A glycine lies at the centre of the site on this WYL domain-containing protein from Alphaproteobacteria. Having no side chain, it lets a partner come right up to the protein's backbone, and both helices of an 85-residue minibinder rest against it. Nothing here has been assayed: the structures and all effects on binding are a model's predictions.

Target sequence: MEELICKAIQRRTRISFMYKGVRREVEPHLLGYDFRGKLTLSAWQLQGNSEEGFRNFHISEIAGIARGLIGFPRPRPGYNPNDQTIPQVVCRLGLHQVT

Starting binder sequence: SEADRRENANLRAFAEEIIRDAREVAANPGLSLEDVIEALENAISALQMLWNKEKRKDEPDEELLRFIAELIRAAERVLAEYEAQ

Predicted starting complex, target first:
Amino acid sequence: MEELICKAIQRRTRISFMYKGVRREVEPHLLGYDFRGKLTLSAWQLQGNSEEGFRNFHISEIAGIARGLIGFPRPRPGYNPNDQTIPQVVCRLGLHQVT
Amino acid sequence: SEADRRENANLRAFAEEIIRDAREVAANPGLSLEDVIEALENAISALQMLWNKEKRKDEPDEELLRFIAELIRAAERVLAEYEAQ
Repeated sequence: MEELICKAIQRRTRISFMYKGVRREVEPHLLGYDFRGKLTLSAWQLQGNSEEGFRNFHISEIAGIARGLIGFPRPRPGYNPNDQTIPQVVCRLGLHQVT
Repeated sequence: SEADRRENANLRAFAEEIIRDAREVAANPGLSLEDVIEALENAISALQMLWNKEKRKDEPDEELLRFIAELIRAAERVLAEYEAQ
């Protein structure tokens, strides 16, 4: 799962998955370990249980990661590559735009 | 419970979406054989993850497990056809 998510971040592609019983479609931005040592994805949720915006997802609660067909060209507003809630980064989106 | 039924319906719908999207990729003449194989492998992996998550529940929905397993088998048959080319 870690490798699939890091590839999606590197390639800037959307992913979909089940999380707490609801399908989520997201733009993955940062993967790392939080203060409790839980592998956590910070991603921009496009569709899911609530309004659009950044959400943290514990990887252990994710079911069925599917690669989306749609890319995203740049980080979303409010992206923090040094997110203090995820101090041990595994992979993250760069700030540059991919063409 | 009603919450359990809704969650199982959402899981079923997502499993169907995974297969539908993989079929659309496989039907796209602009994609290479390697791209189609990767999409089918990704779909099977996603379905297996859904199956594993449901299986680990205290009271798994056995009908949902069988449904997902049927989708996995169907995708594996299609993948084998492409790998034989």

The glycine is the target's Gly64, on which the binder's Phe14, Ala46, Met49 and Leu50 all pack. Each candidate below is built from, and compared with, the baseline, meaning the best design up to that point.

## Candidate 1: position 7

With proline in place of the binder's Glu7, binding is predicted to be looser than in the baseline. The glutamate, in helix 1, packs on the target's Gly21, whereas the proline variant cannot be placed reliably on the target. Proline lacks the amide hydrogen that helical hydrogen bonding needs, so it may disturb this end of the helix. The change is dropped.

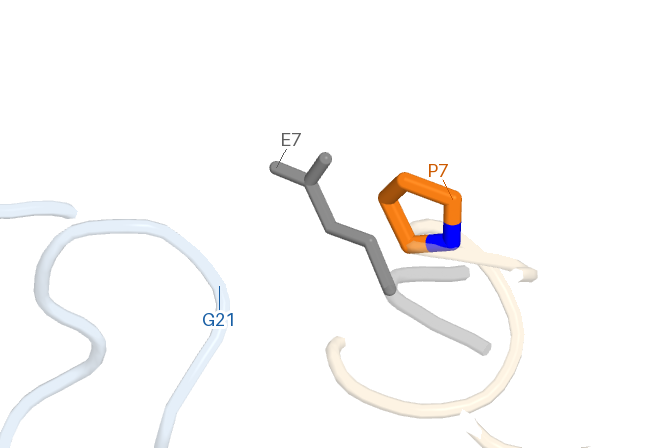
Proline in place of Glu7 beside the target's Gly21, with the old side chain gray, the new one orange and the target blue. In every panel, a dashed line is a polar contact in that particular model; some don't hold up in repeat predictions, and the text doesn't count them.

## Candidate 2: position 41

If arginine stood in place of the binder's Glu41, predicted binding would be about the same. Neither side chain makes a lasting contact with the target from this position in helix 2, which may be why a reversal of charge matters so little. Glu41 stays.

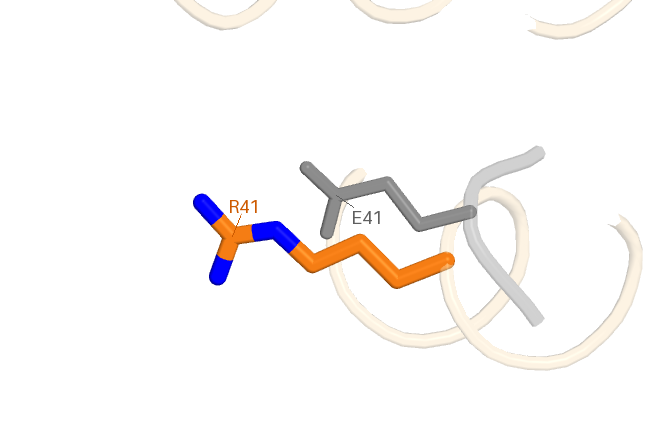
Arginine in place of Glu41, with no target residue near enough to be drawn.

## Candidate 3: positions 11 and 53

If the binder takes glycine in place of Leu11 and arginine in place of Lys53, binding is expected to fall sharply. Leu11 rests on the target's Met18 and Lys53 on its Ala63; the variant has no dependable docked structure. Glycine removes a hydrophobic side chain and favors helices poorly, making it the likelier cause, though the two changes are not tested apart. Neither is kept.

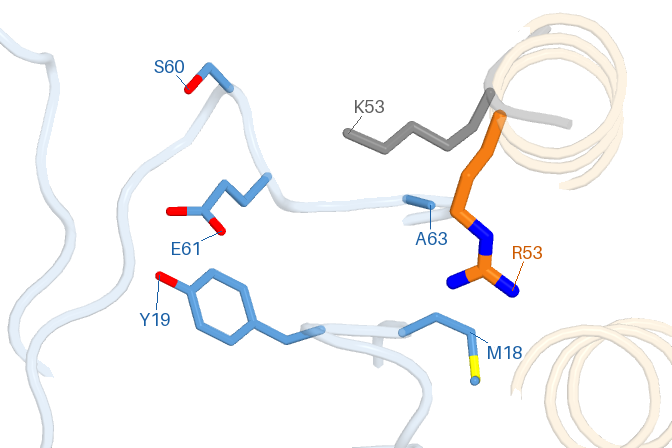
Arginine in place of Lys53, laid onto the earlier design's pose, near the target's Met18, Glu61 and Ala63.

## Candidate 4: position 18

Methionine in place of the binder's Ile18 is predicted to give a looser complex than the baseline. The isoleucine, in helix 1, only grazes the target's Ala66, yet with methionine the binder's placement becomes uncertain. So faint a contact does not explain the loss. Ile18 remains.

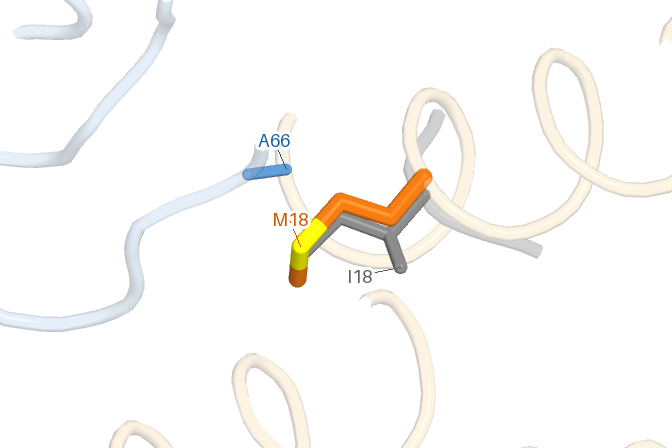
Methionine in place of Ile18, next to the target's Ala66.

## Candidate 5: positions 14 and 49

Were the binder given valine in place of both Phe14 and Met49, modelled binding would be severely compromised. Phe14 spreads across the target's Ser16, Phe17, Met18, Arg23 and Gly64, while Met49 reaches its Met1 and Gly64 from helix 2. No convincing complex emerges with the valines. Short and branched, they probably cannot span the same surface, and they suit a helix less well. Both are rejected.

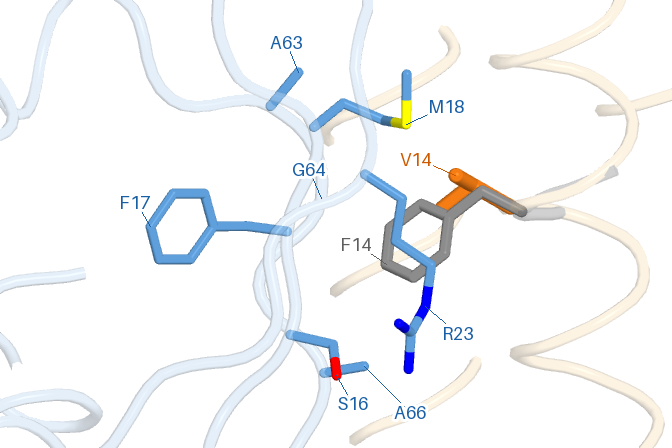
Valine in place of Phe14, laid onto the earlier design's pose, facing the target's Ser16, Phe17, Met18, Arg23 and Gly64.

## Candidate 6: position 46

If leucine is put in place of the binder's Ala46, predicted binding drops steeply. The alanine sits against the target's Gly64 and Ala66, and the leucine variant finds no reliable fit. Where a helix lies this close to the target's backbone, there is presumably room for a methyl group and little more. Ala46 is retained.

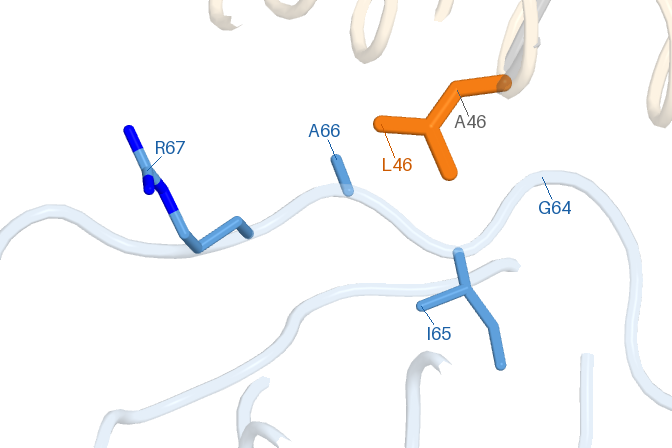
Leucine in place of Ala46, laid onto the earlier design's pose, against the target's Gly64, Ile65, Ala66 and Arg67.

## Candidate 7: positions 14 and 49

With tyrosine in place of the binder's Phe14 and glutamine in place of its Met49, computed binding is far tighter than in the baseline. Tyr14 keeps the packing of the phenylalanine ring and adds hydrogen bonds to the target's Ser16 and to the backbone of Ser16, Phe17 and Gly64. Gln49 gives up methionine's contact with the target's Met1, but still packs on Gly64 and hydrogen-bonds to the backbone of Gly64 and Ile65. Elsewhere, the binder's Glu38 gains a salt bridge to the target's Lys7.

Both changes offer polar partners to exposed backbone while roughly preserving side-chain size. That plausibly explains the gain, although their separate shares are unknown. Both enter the baseline.

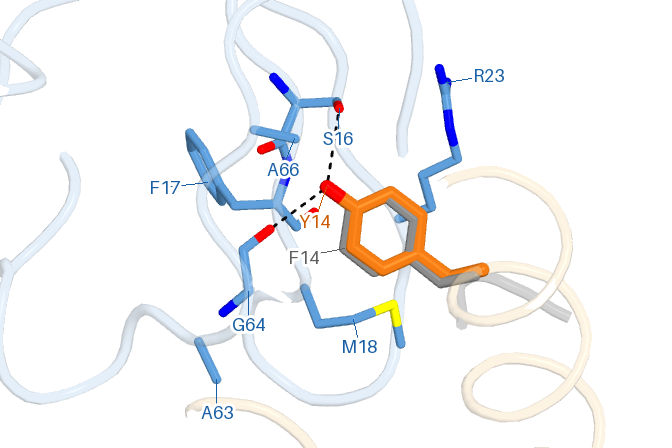
Tyrosine in place of Phe14, among the target's Ser16, Phe17, Met18, Arg23 and Gly64.

## Candidate 8: positions 14 and 38

If the binder carried methionine in place of Tyr14 and tyrosine in place of Glu38, predicted binding would be much weaker. Methionine has neither the ring nor the hydroxyl with which Tyr14 engages the target around Ser16 and Gly64. A neutral tyrosine cannot form the salt bridges that Glu38, in helix 2, makes with the target's Lys7, Arg11 and Arg67. Either loss could explain why the variant has no well-defined position. The baseline stands.

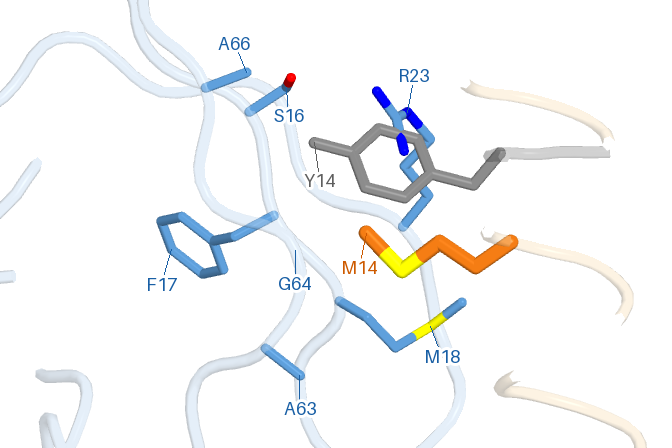
Methionine in place of Tyr14, opposite the target's Ser16, Phe17, Met18, Arg23 and Gly64.

## Candidate 9: positions 38 and 46

If arginine is introduced in place of the binder's Glu38, and leucine in place of its Ala46, binding is predicted to go down greatly. The variant does not dock convincingly. Arginine would bring positive charge to the three basic target residues that pair with the glutamate. However, Leu46 alone was already very damaging in the model, probably by crowding the target's Gly64, so the arginine's own cost cannot be judged. Both are discarded.

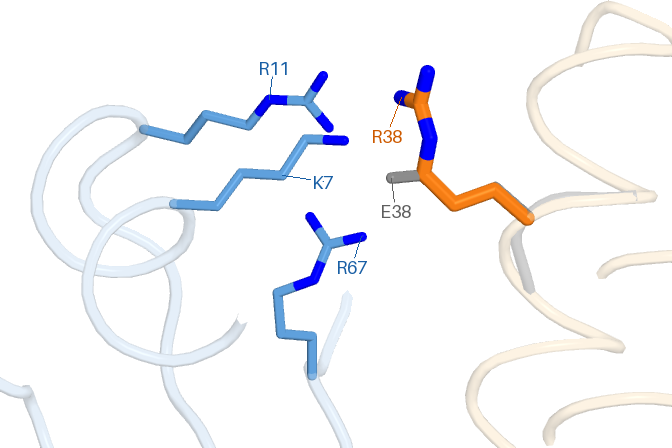
Arginine in place of Glu38, laid onto the earlier design's pose, near the target's Lys7, Arg11 and Arg67.

## Candidate 10: positions 50 and 53

With methionine in place of Leu50 and glutamine in place of Lys53, the binder is predicted to bind more loosely than the baseline. Leu50, in helix 2, covers the target's Met18, Ala63 and Gly64, but methionine keeps only Gly64. Gln53 meets the target's Ala63 as lysine does, and the binder's Glu38 loses its bridge to the target's Lys7. The contacts suggest that branched leucine fills this hydrophobic patch better, without ruling out a cost at position 53. Neither change is adopted.

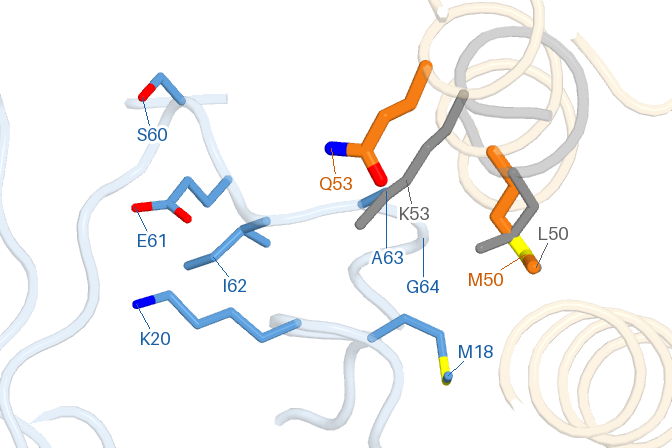
Methionine in place of Leu50 and glutamine in place of Lys53, near the target's Met18, Ala63 and Gly64.

## Candidate 11: positions 10 and 11

With tryptophan in place of the binder's Asn10 and glutamine in place of its Leu11, modelled binding would be badly impaired. Asn10 hydrogen-bonds to the backbone of the target's Gly21, while Leu11 now just brushes the target's Met18. The variant's binding mode is unresolved. A bulky indole is unlikely to reproduce the small amide's bond, and glutamine makes a hydrophobic position polar; either may contribute. Both are set aside.

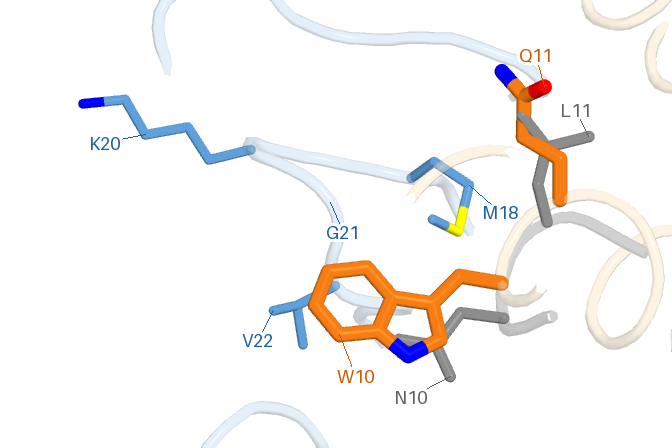
Tryptophan in place of Asn10 and glutamine in place of Leu11, beside the target's Met18, Lys20, Gly21 and Val22.

## Candidate 12: positions 38 and 50

If the binder receives histidine in place of Glu38 and glutamate in place of Leu50, expected binding falls a long way. No trustworthy complex is obtained. Histidine offers no negative charge to the target's Lys7, Arg11 and Arg67, while glutamate would press a charge against the nonpolar Met18 and Ala63. Both look like chemical mismatches, and neither is carried forward.

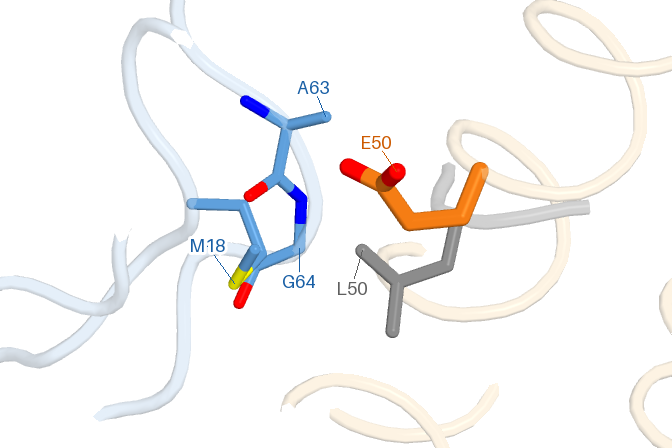
Glutamate in place of Leu50, laid onto the earlier design's pose, over the target's Met18, Ala63 and Gly64.

## Candidate 13: positions 7 and 38

The binder with methionine in place of Glu7 and threonine in place of Glu38 is expected to be a looser partner than the baseline. Met7 packs on the target's Gly21, as glutamate does. Thr38, short and uncharged, hardly reaches the target's Arg67, and all three salt bridges disappear. Their loss is the more evident explanation, though position 38 never changes alone. Both glutamates stay.

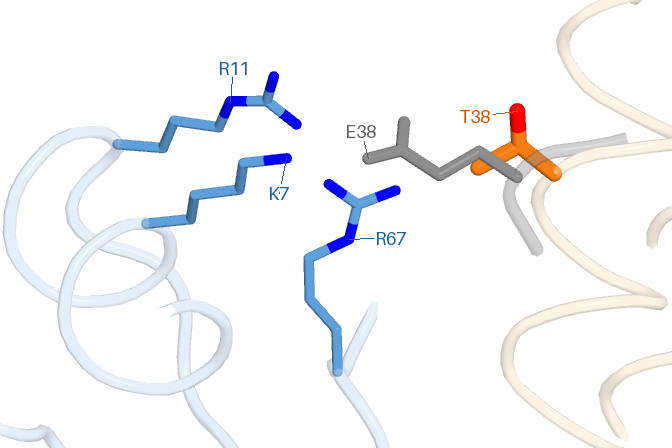
Threonine in place of Glu38, facing the target's Lys7, Arg11 and Arg67.

## Candidate 14: position 39

If phenylalanine stood in place of the binder's Ala39, predicted binding would be improved. The alanine, in helix 2, has no persistent contact with the target, whereas the ring packs on the target's Arg67 and Leu69. The binder's Asn42 also gains hydrogen bonds to the backbone of the target's Ile65 and Arg67. This edge of the site seems to have room for a large side chain, and both leucine and the aliphatic stem of arginine suit an aromatic neighbor. Phe39 joins the baseline.

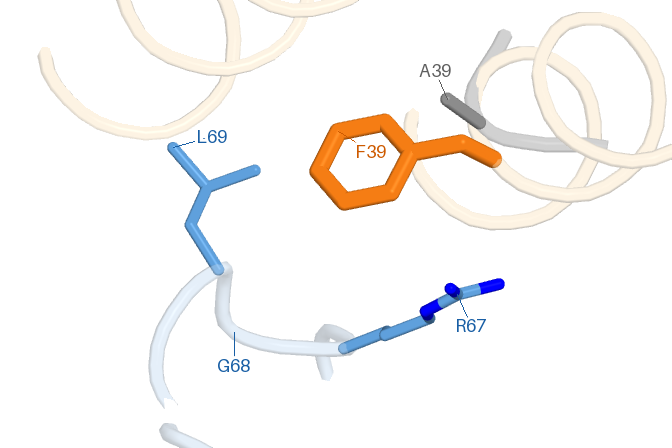
Phenylalanine in place of Ala39, alongside the target's Arg67, Gly68 and Leu69.

## Candidate 15: positions 21 and 49

If phenylalanine goes in place of the binder's Asp21 and tryptophan in place of its Gln49, binding is predicted to decline heavily. In helix 1, Phe21 extends the aspartate's contact with the target's Leu69 to Gly68, and the binder's Leu31 now meets Leu69 too. Trp49 packs on the target's Met1 and on Ile62 through Ile65, but loses glutamine's hydrogen bonds to the Gly64 and Ile65 backbone. Broader packing may be poor compensation for covering polar groups without pairing them, although Phe21 could share the blame. Neither is kept.

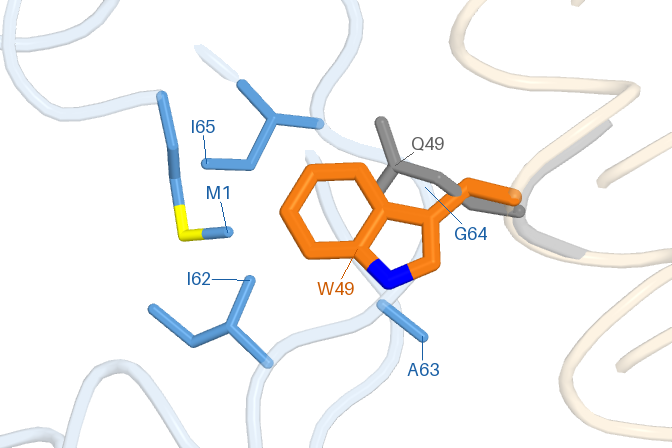
Tryptophan in place of Gln49, against the target's Met1, Ile62, Ala63, Gly64 and Ile65.

## Candidate 16: positions 11 and 54

With methionine in place of the binder's Leu11 and glutamine in place of its Glu54, binding is expected to be tighter than in the baseline. Met11, like leucine, only skims the target's Met18, and position 54 in helix 2 makes no regular contact before or after. The contacts do not account for the gain, and it cannot be assigned to either change. Both are carried forward.

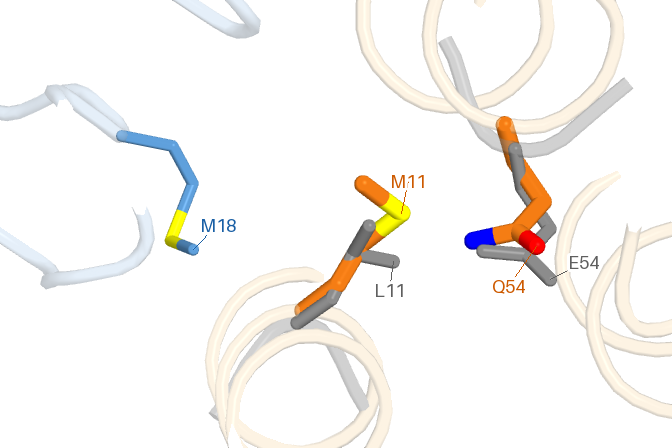
Methionine in place of Leu11 and glutamine in place of Glu54, with the target's Met18.

## What the target asks of a binder

Candidate 16 is the best design overall, with a confidently modelled interface and far better predicted binding than the start. It carries five changes: Met11, Tyr14, Phe39, Gln49 and Gln54.

Final binder sequence: SEADRRENANMRAYAEEIIRDAREVAANPGLSLEDVIEFLENAISALQQLWNKQKRKDEPDEELLRFIAELIRAAERVLAEYEAQ

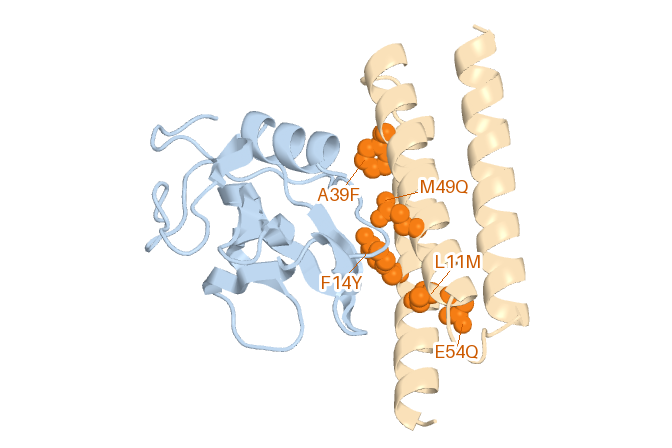
The whole final complex, with the target pale blue, the binder pale orange and the side chains that differ from the start as orange spheres.

The predictions favor a binder that fits closely over the target's Gly64 and pairs with the backbone around it. Tyrosine at binder position 14 and glutamine at 49 together supply packing and hydrogen bonds. Beside them, position 46 is best left as small as alanine, and leucine at 50 covers the target's Met18 and Ala63.

Around this centre, the favored binder has glutamate at 38 for the target's Lys7, Arg11 and Arg67, an aromatic ring at 39 for Arg67 and Leu69, and asparagine at 10 for the Gly21 backbone. It keeps position 11 hydrophobic and retains Ile18. Its Glu17 forms a salt bridge with the target's Arg23, though that pairing is never tested.

The predictions argue against proline at binder position 7 and bulk at 46. On the less direct evidence of paired changes, they also disfavor glycine at 11, losing the ring at 14 or the negative charge at 38, placing a charge at 50, and trading the hydrogen bonds at 49 for a larger hydrophobic surface.